A tyrosine on a β-strand, set among lysines and arginines, distinguished the binding site on the target, large ribosomal subunit protein uL18 from Bacteria candidate phyla. The binder was a helical miniprotein of 94 residues.

Target sequence: MANKQLAKQKRRQLRTRSKFHGTAERPRLSVYRSNKSIYAQAINDDTSKTTVSVKGSTLTLKKGMTKSDLAYEVGKSIASKLITKKIKAVVFDRGMYAYKGRVKKLAEGLRDGKITV

Starting binder: GLEEAKALKAIKEAEFEALSETNEALMEALMTINELRNYAHDEMGKKEGKKVDKELSKLYDIVHDAAYEVGFDADVAKEQIEDLQEEIEELEAQ

This is the structural model for those sequences.
């Protein structure tokens, strides 16, 4: 219980100090991880517009795929949409999530889809 | 003992499911807020759109913080479920 409260305070402090800015040429990729899915949005902070987005819940998964496989496919899908818009790089904004697990898998999908992360 | 561990696991499973449902709803709300920010940019006058976007940004931050906290709590519950499952397996192996 005490460790949980301290971890929440530390997570809030890290998030407050961490600030990412996306542009038209290199949008900010914002990642939101739920227990069942993962969502990603590429945001141009100069215009406050979301350039592309993918909800993991809208992707069709093959039989036997895991949540990590879903995250990888979200990364690939975002990459495809970015390439169509002639965007080749993002600023990866992991928020308060550690760069591991499903968040890392999403970044791998982006890289395999030829986006600089 | 075994029965106490099983009962506690069921309680934590119920907690995890409730937190997971809340987390999904908050994540959908975040996506919706960003869609509204695009609307403010695309369909409103530049000046009015900027004002609305600024307020939506504040709302986004509030919901975003709540979503992360609920998600963290769900992760903790899941770890507790896993620990209890290991305890149950050890007790059943006796």
């Amino acid at each position: 219980m005490a460790n949980k409260q301290l971890a929440k305070q530390k997570r809030r402090q890290l998030r407050t100090r961490s600030k990412f800015h996306g542009t038209a040429e290199r949008p900010r990729l914002s990642v939101y991880r739920s227990n069942k899915s993962i969502y990603a949005q590429a945001i141009n902070d100069d215009t406050s517009k979301t350039t592309v987005s993918v909800k993991g819940s809208t992707l069709t998964l093959k039989k036997g795929m895991t949540k990590s496989d879903l995250a990888y496919e979200v990364g690939k899908s975002i990459a495809s949409k970015l390439i169509t818009k002639k965007i080749k790089a993002v600023v990866f904004d992991r928020g308060m999530y550690a760069y591991k697990g499903r968040v890392k898998k999403l970044a791998e999908g982006l890289r395999d889809g030829k986006i600089t992360v | 003992g075994l029965e106490e561990a099983k009962a506690l696991k069921a309680i934590k499973e119920a907690e995890f499911e409730a937190l997971s449902e809340t987390n999904e709803a908050l994540m959908e709300a975040l996506m919706t807020i960003n869609e509204l920010r695009n609307y403010a940019h695309d369909e409103m006058g530049k000046k009015e759109g900027k004002k609305v976007d600024k307020e939506l940004s504040k709302l986004y931050d509030i919901v975003h913080d709540a979503a992360y906290e609920v998600g963290f709590d769900a992760d903790v519950a899941k770890e507790q479920i896993e620990d209890l499952q290991e305890e149950i397996e050890e007790l059943e192996a006796q």

All structures were computer models, and effects on binding were predicted from them rather than measured. Each design was made from the best one so far, the incumbent, and compared with it. Residues belong to the binder unless assigned to the target.

## Design 1: S20D

S20D changed a helix 1 serine whose contacts were unknown, since the starting binder could not be placed reliably. Predicted binding improved, and this design became the incumbent. D20 lay against target loop residue N35 and hydrogen-bonded to its backbone, probably helping to anchor the helix.

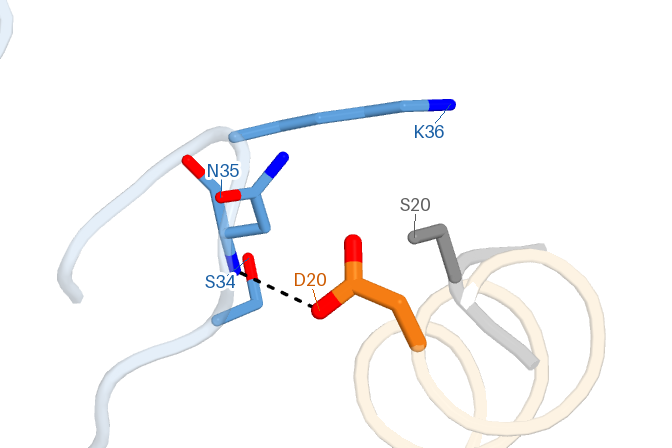
S20D is shown near target S34, N35 and K36, with the old side chain gray, the new one orange and target residues blue. Here and below, any dashes link polar atoms that lie close in one sampled model; only those that persist from model to model count as bonds in the text.

## Design 2: E15W and M31N

In helix 1, E15W replaced a glutamate with no lasting target contact, and M31N a methionine resting on target Y39, Q41 and K55. The pair was predicted to weaken binding greatly, and no reliable arrangement emerged. Lost methionine packing was a plausible cause, though neither edit was tested alone.

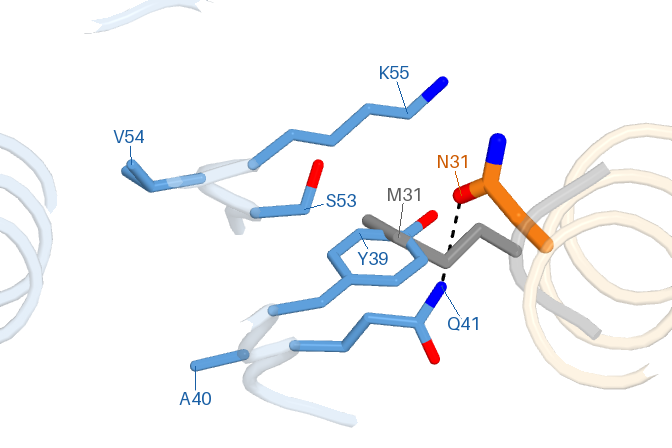
M31N is shown with target Y39, Q41 and K55.

## Design 3: D20I and E79L

D20I removed the aspartate bonded to target N35, while E79L changed a helix 2 residue without a regular target partner. The modelled interaction became much weaker and its geometry uncertain. Isoleucine's side chain cannot hydrogen-bond, a likely reason, although E79L may have contributed.

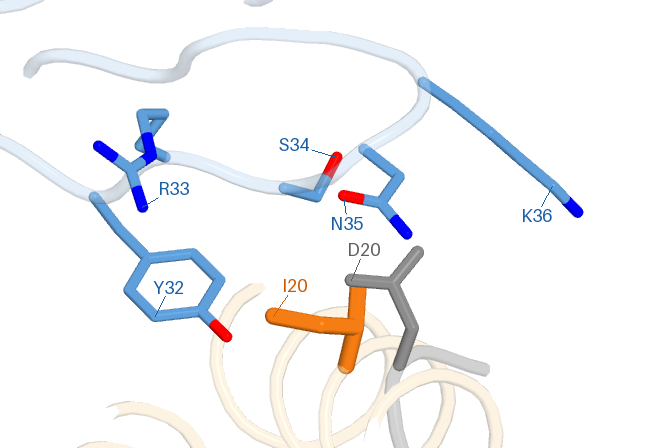
D20I appears beside target R33 through K36.

## Design 4: E28F and E69D

E28F replaced a helix 1 glutamate that hydrogen-bonded to target Y39 and paired with target K55; E69D shortened an unengaged helix 2 side chain. Predicted binding was essentially unchanged, and the incumbent stayed. F28 only grazed the target, but D69 formed a salt bridge with target R12 and Y68 met target Y32, so gains may have offset losses.

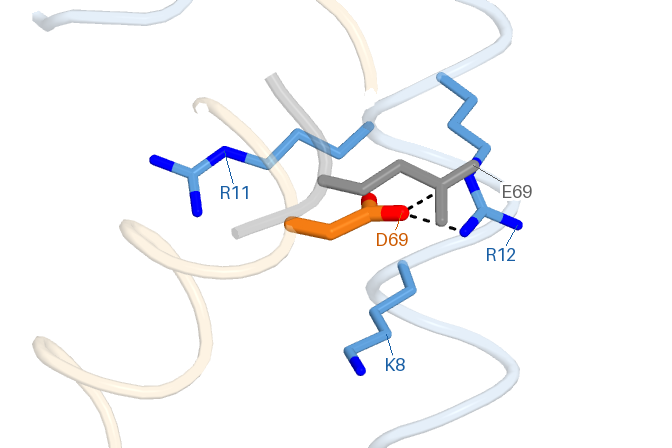
E69D is shown with target K8, R11 and R12.

## Design 5: E69A

E69A trimmed the same unengaged helix 2 glutamate. The design was predicted to bind about equally well and was not kept. A69 brushed target L14, and although Y68 reached target Y32 and K78 bonded to target N35, these contacts brought no evident net benefit.

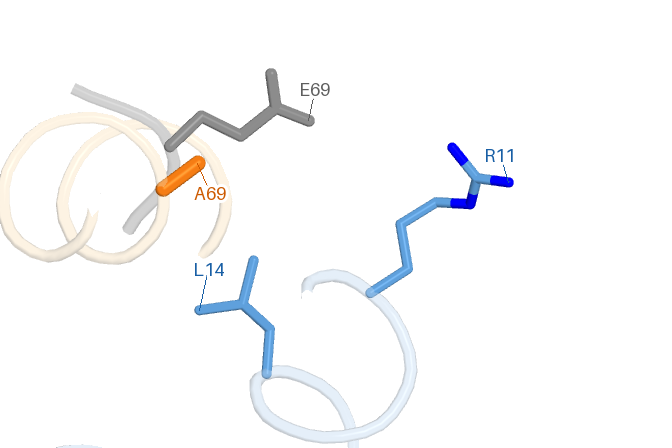
E69A appears near target R11 and L14.

## Design 6: D73Q

D73Q neutralized a helix 2 aspartate lacking persistent target contacts. Predicted binding held level, leaving the incumbent in place. Q73 also found no partner, while a hydrogen bond gained between K78 and target N35 perhaps balanced that lost between N23 and target R33.

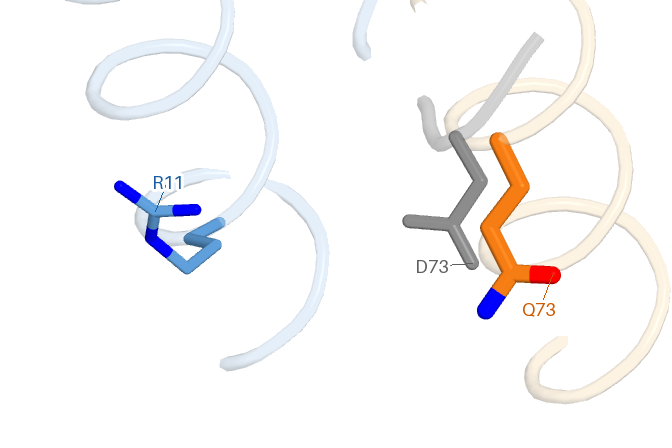
D73Q is shown with target R11.

## Design 7: M27Q

M27Q altered a helix 1 methionine lying against target Y32, R33 and Y39. The edit was predicted to destabilize the complex, and the binder's placement became uncertain. Glutamine is similar in length, so its polar amide probably suited this largely aromatic patch less well.

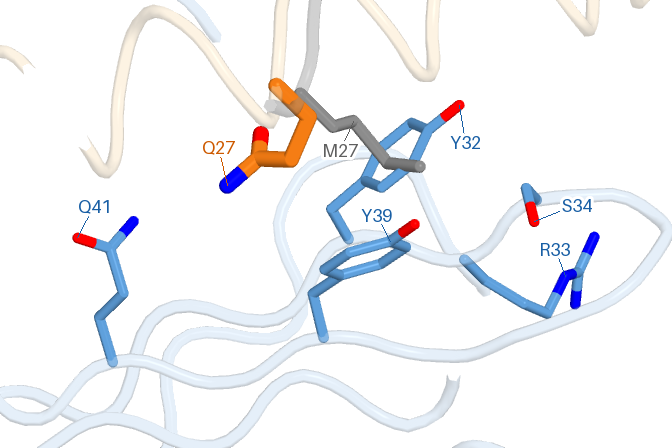
M27Q appears among target Y32, R33 and Y39.

## Design 8: D53F and V76A

In helix 2, D53F enlarged a residue that grazed target S48, and V76A shrank one with no consistent target contact. Predicted binding was greatly reduced, with no dependable model of the complex. The ring may have fitted poorly, or alanine may have loosened the binder's own packing; the effects could not be separated.

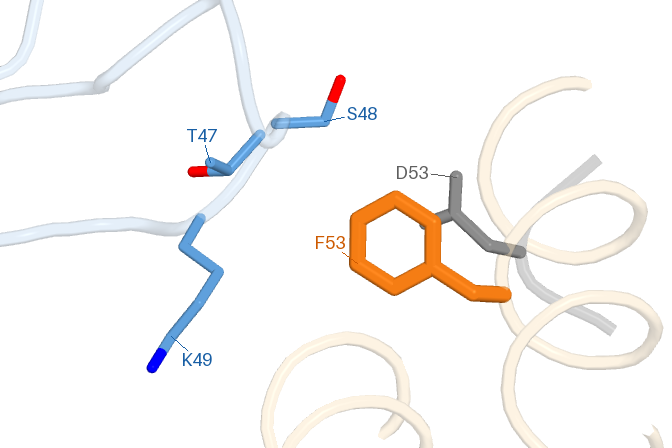
D53F is shown with target T47, S48 and K49.

## Design 9: N38L

N38L replaced a helix 1 asparagine that touched target K49 and hydrogen-bonded to the backbone of target T50. The design was predicted to bind far worse and had no well-defined position. Leucine is of comparable size but lacks the amide, suggesting that the hydrogen bond mattered.

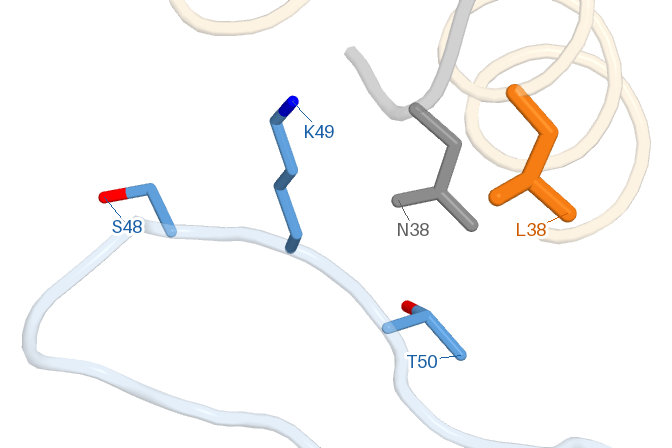
N38L appears beside target S48, K49 and T50.

## Design 10: H64S

H64S exchanged a helix 2 histidine that scarcely reached target Y32. The modelled interaction grew stronger, and H64S joined S20D in the incumbent. S64 hydrogen-bonded to target Y32, Y68 packed against that ring, and D53 and K78 bonded to target S48 and N35, respectively. The smaller side chain probably let the helix settle around the tyrosine.

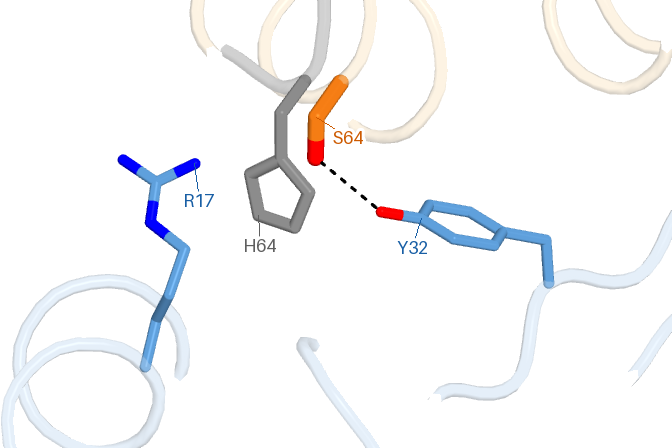
H64S is shown with target R17 and Y32.

## Design 11: Y68M

Y68M replaced a helix 2 tyrosine that hydrogen-bonded to the backbone of target V31 and nestled against target Y32, G95, M96 and Y97. The edit was predicted to destabilize the complex severely. M68 retained only target M96, the binder shifted, and polar links from D53, Y60 and D65 disappeared. The tyrosine apparently held the helix in register.

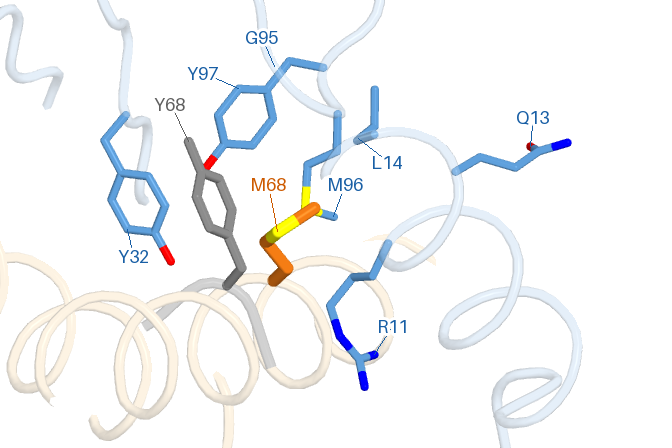
Y68M appears among target Y32, G95, M96 and Y97.

## Design 12: D53S

D53S shortened the aspartate now bonded to target S48. Predicted binding was about the same, and the edit was not kept. S53 skimmed target T47 and S48; elsewhere, R37 met target S48 and Y60 bonded to target Q41, while contacts with target Y39 were lost. The aspartate's hydrogen bond seemed dispensable.

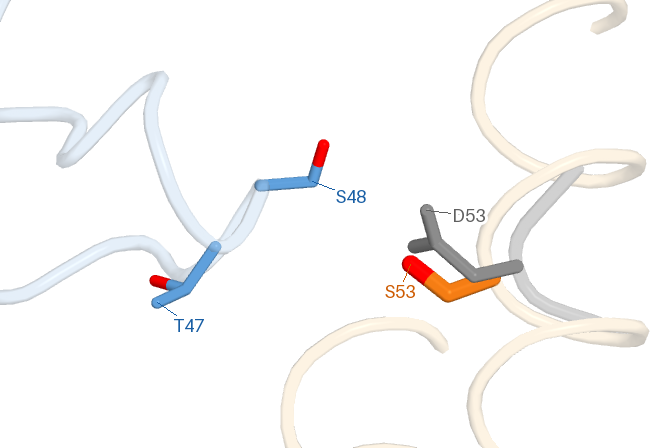
D53S is shown with target T47 and S48.

## Design 13: F72E

F72E put a charge where a helix 2 ring had lightly touched target L6, Q9 and K10. Predicted binding was reduced. E72 formed a salt bridge with target R11, but D65 lost its bridge to target R17, and N34 its hydrogen bond to target T50. The new ion pair apparently did not repay those losses.

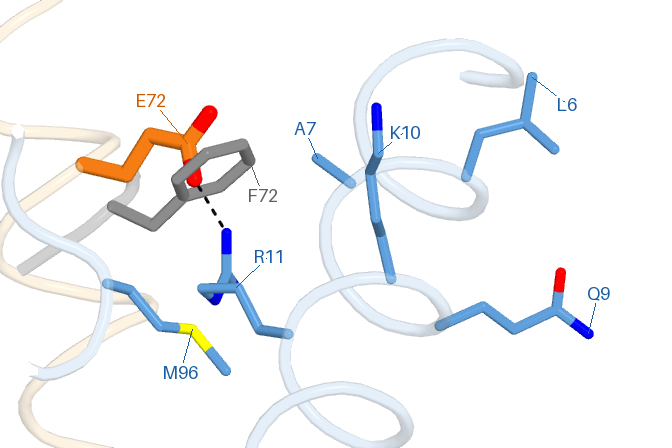
F72E appears near target L6, Q9, K10 and R11.

## Design 14: K78D

K78D reversed the charge of a helix 2 lysine that hydrogen-bonded to target N35 and lay near the positive target K67. The edit was predicted to weaken binding. D78 made no lasting target contact, suggesting that lysine's reach was worth more than relief from repulsion.

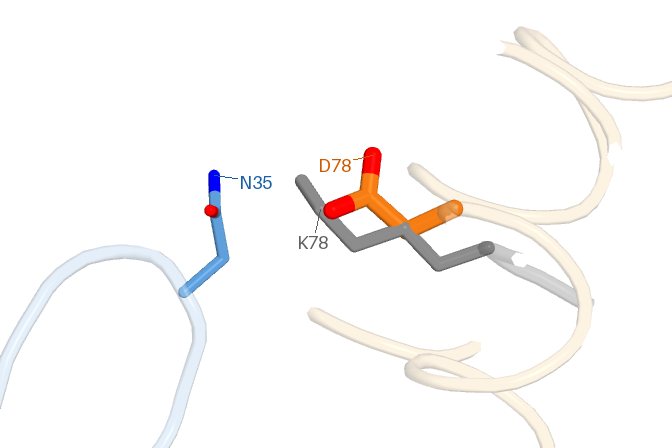
K78D is shown with target N35.

## Design 15: Y68L

Y68L substituted leucine for the tyrosine spanning target V31, Y32 and G95 through Y97. The modelled interaction became weaker. L68 touched only target M96, and N34, D53 and S64 lost hydrogen bonds to the target. As with methionine, hydrophobicity alone seemed unable to replace the ring and hydroxyl.

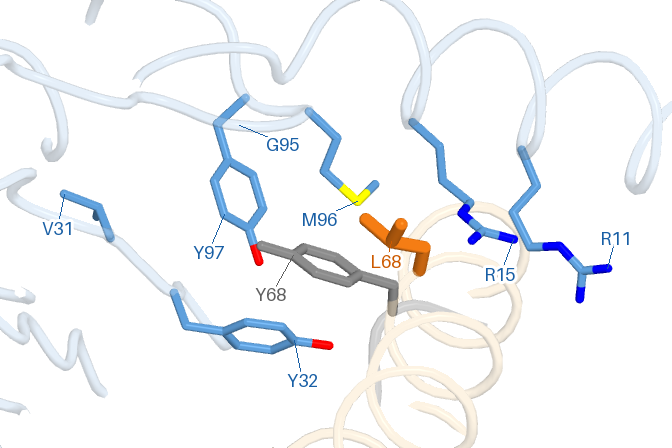
Y68L appears among target V31, Y32, G95, M96 and Y97.

## Design 16: M27S

M27S cut back the methionine then covering target Y32, R33, S34 and Y39. Predicted binding fell sharply, and the binder could not be positioned with confidence. Together with M27Q, this suggested a need for both length and nonpolar surface.

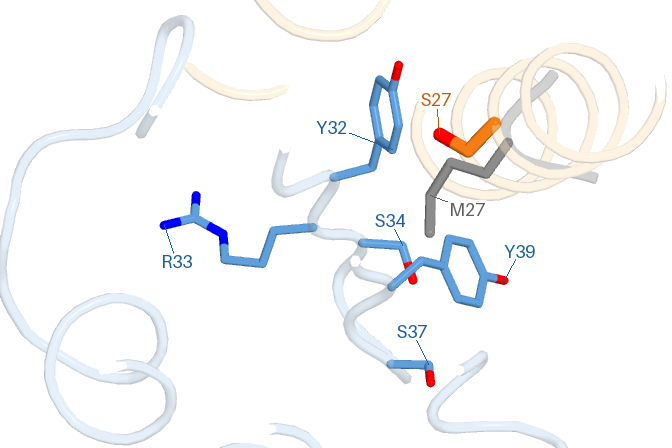
M27S is shown with target Y32, R33, S34 and Y39.

## Design 17: D42F and F72Y

D42F replaced a helix 1 aspartate salt-bridged to target K49, and F72Y added a hydroxyl to the ring skimming target L6, Q9 and K10. The design was predicted to bind much worse and gave no trustworthy arrangement. Loss of the salt bridge was a reasonable explanation, but F72Y could have shared the blame.

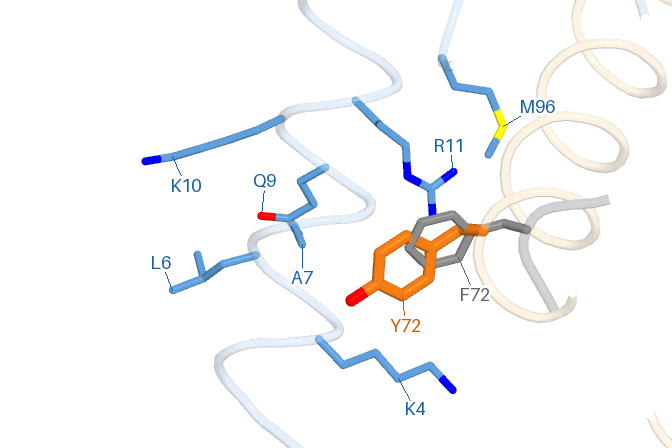
F72Y appears near target L6, Q9 and K10.

## Design 18: N23V and D53I

N23V in helix 1 and D53I in helix 2 replaced residues hydrogen-bonded to the target's R33 backbone and S48, respectively. The pair was predicted to strengthen binding greatly, and both edits were kept. V23 packed against target S34, while I53 only brushed target T47 and S48. M27 gained contact with target I38 and R37 with target S48, and target Y39 traded its contacts with binder E24, M27 and E28 for a hydrogen bond with binder N34. A better overall fit may have been responsible, but neither edit could be credited alone.

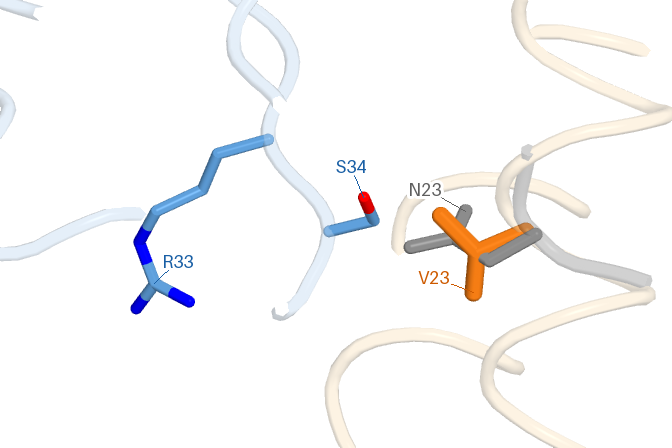
N23V is shown with target R33 and S34.

## What the predictions favored

Design 18 was the best overall. It carried S20D, N23V, D53I and H64S, had a confidently modelled interface, and was predicted to bind far better than the start.

Final binder: GLEEAKALKAIKEAEFEALDETVEALMEALMTINELRNYAHDEMGKKEGKKVIKELSKLYDIVSDAAYEVGFDADVAKEQIEDLQEEIEELEAQ

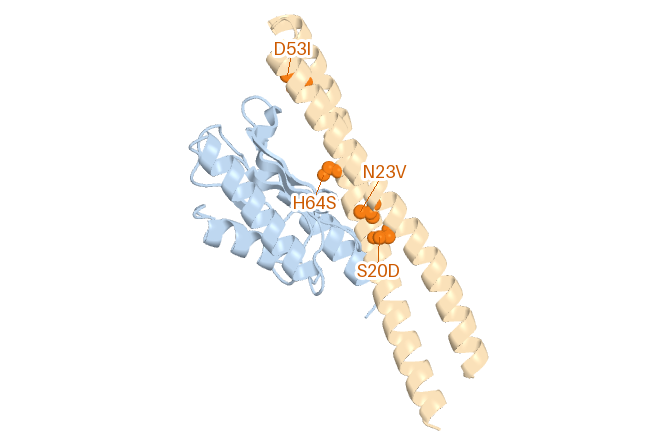
The final complex is shown with the target pale blue, the binder pale orange and side chains that differ from the start as orange spheres.

The predictions favored a binder that surrounded target Y32 with a long nonpolar methionine at 27, a small hydrogen-bonding serine at 64 and a tyrosine at 68. Around this core they favored well-placed polar groups: aspartate at 20 and lysine at 78 for target N35, and asparagine at 38 for the backbone of target T50. Support for methionine at 31, an acid at 42 and branched nonpolar residues at 23 and 53 came only from paired edits. Positions 69 and 73 tolerated the changes tried.

The predictions disfavored polar residues at 27, nonaromatic replacements at 68 and leucine at 38. They also disfavored acids at 72 and 78: even on this basic surface, preserving packing and hydrogen bonds appeared to matter more than adding negative charge.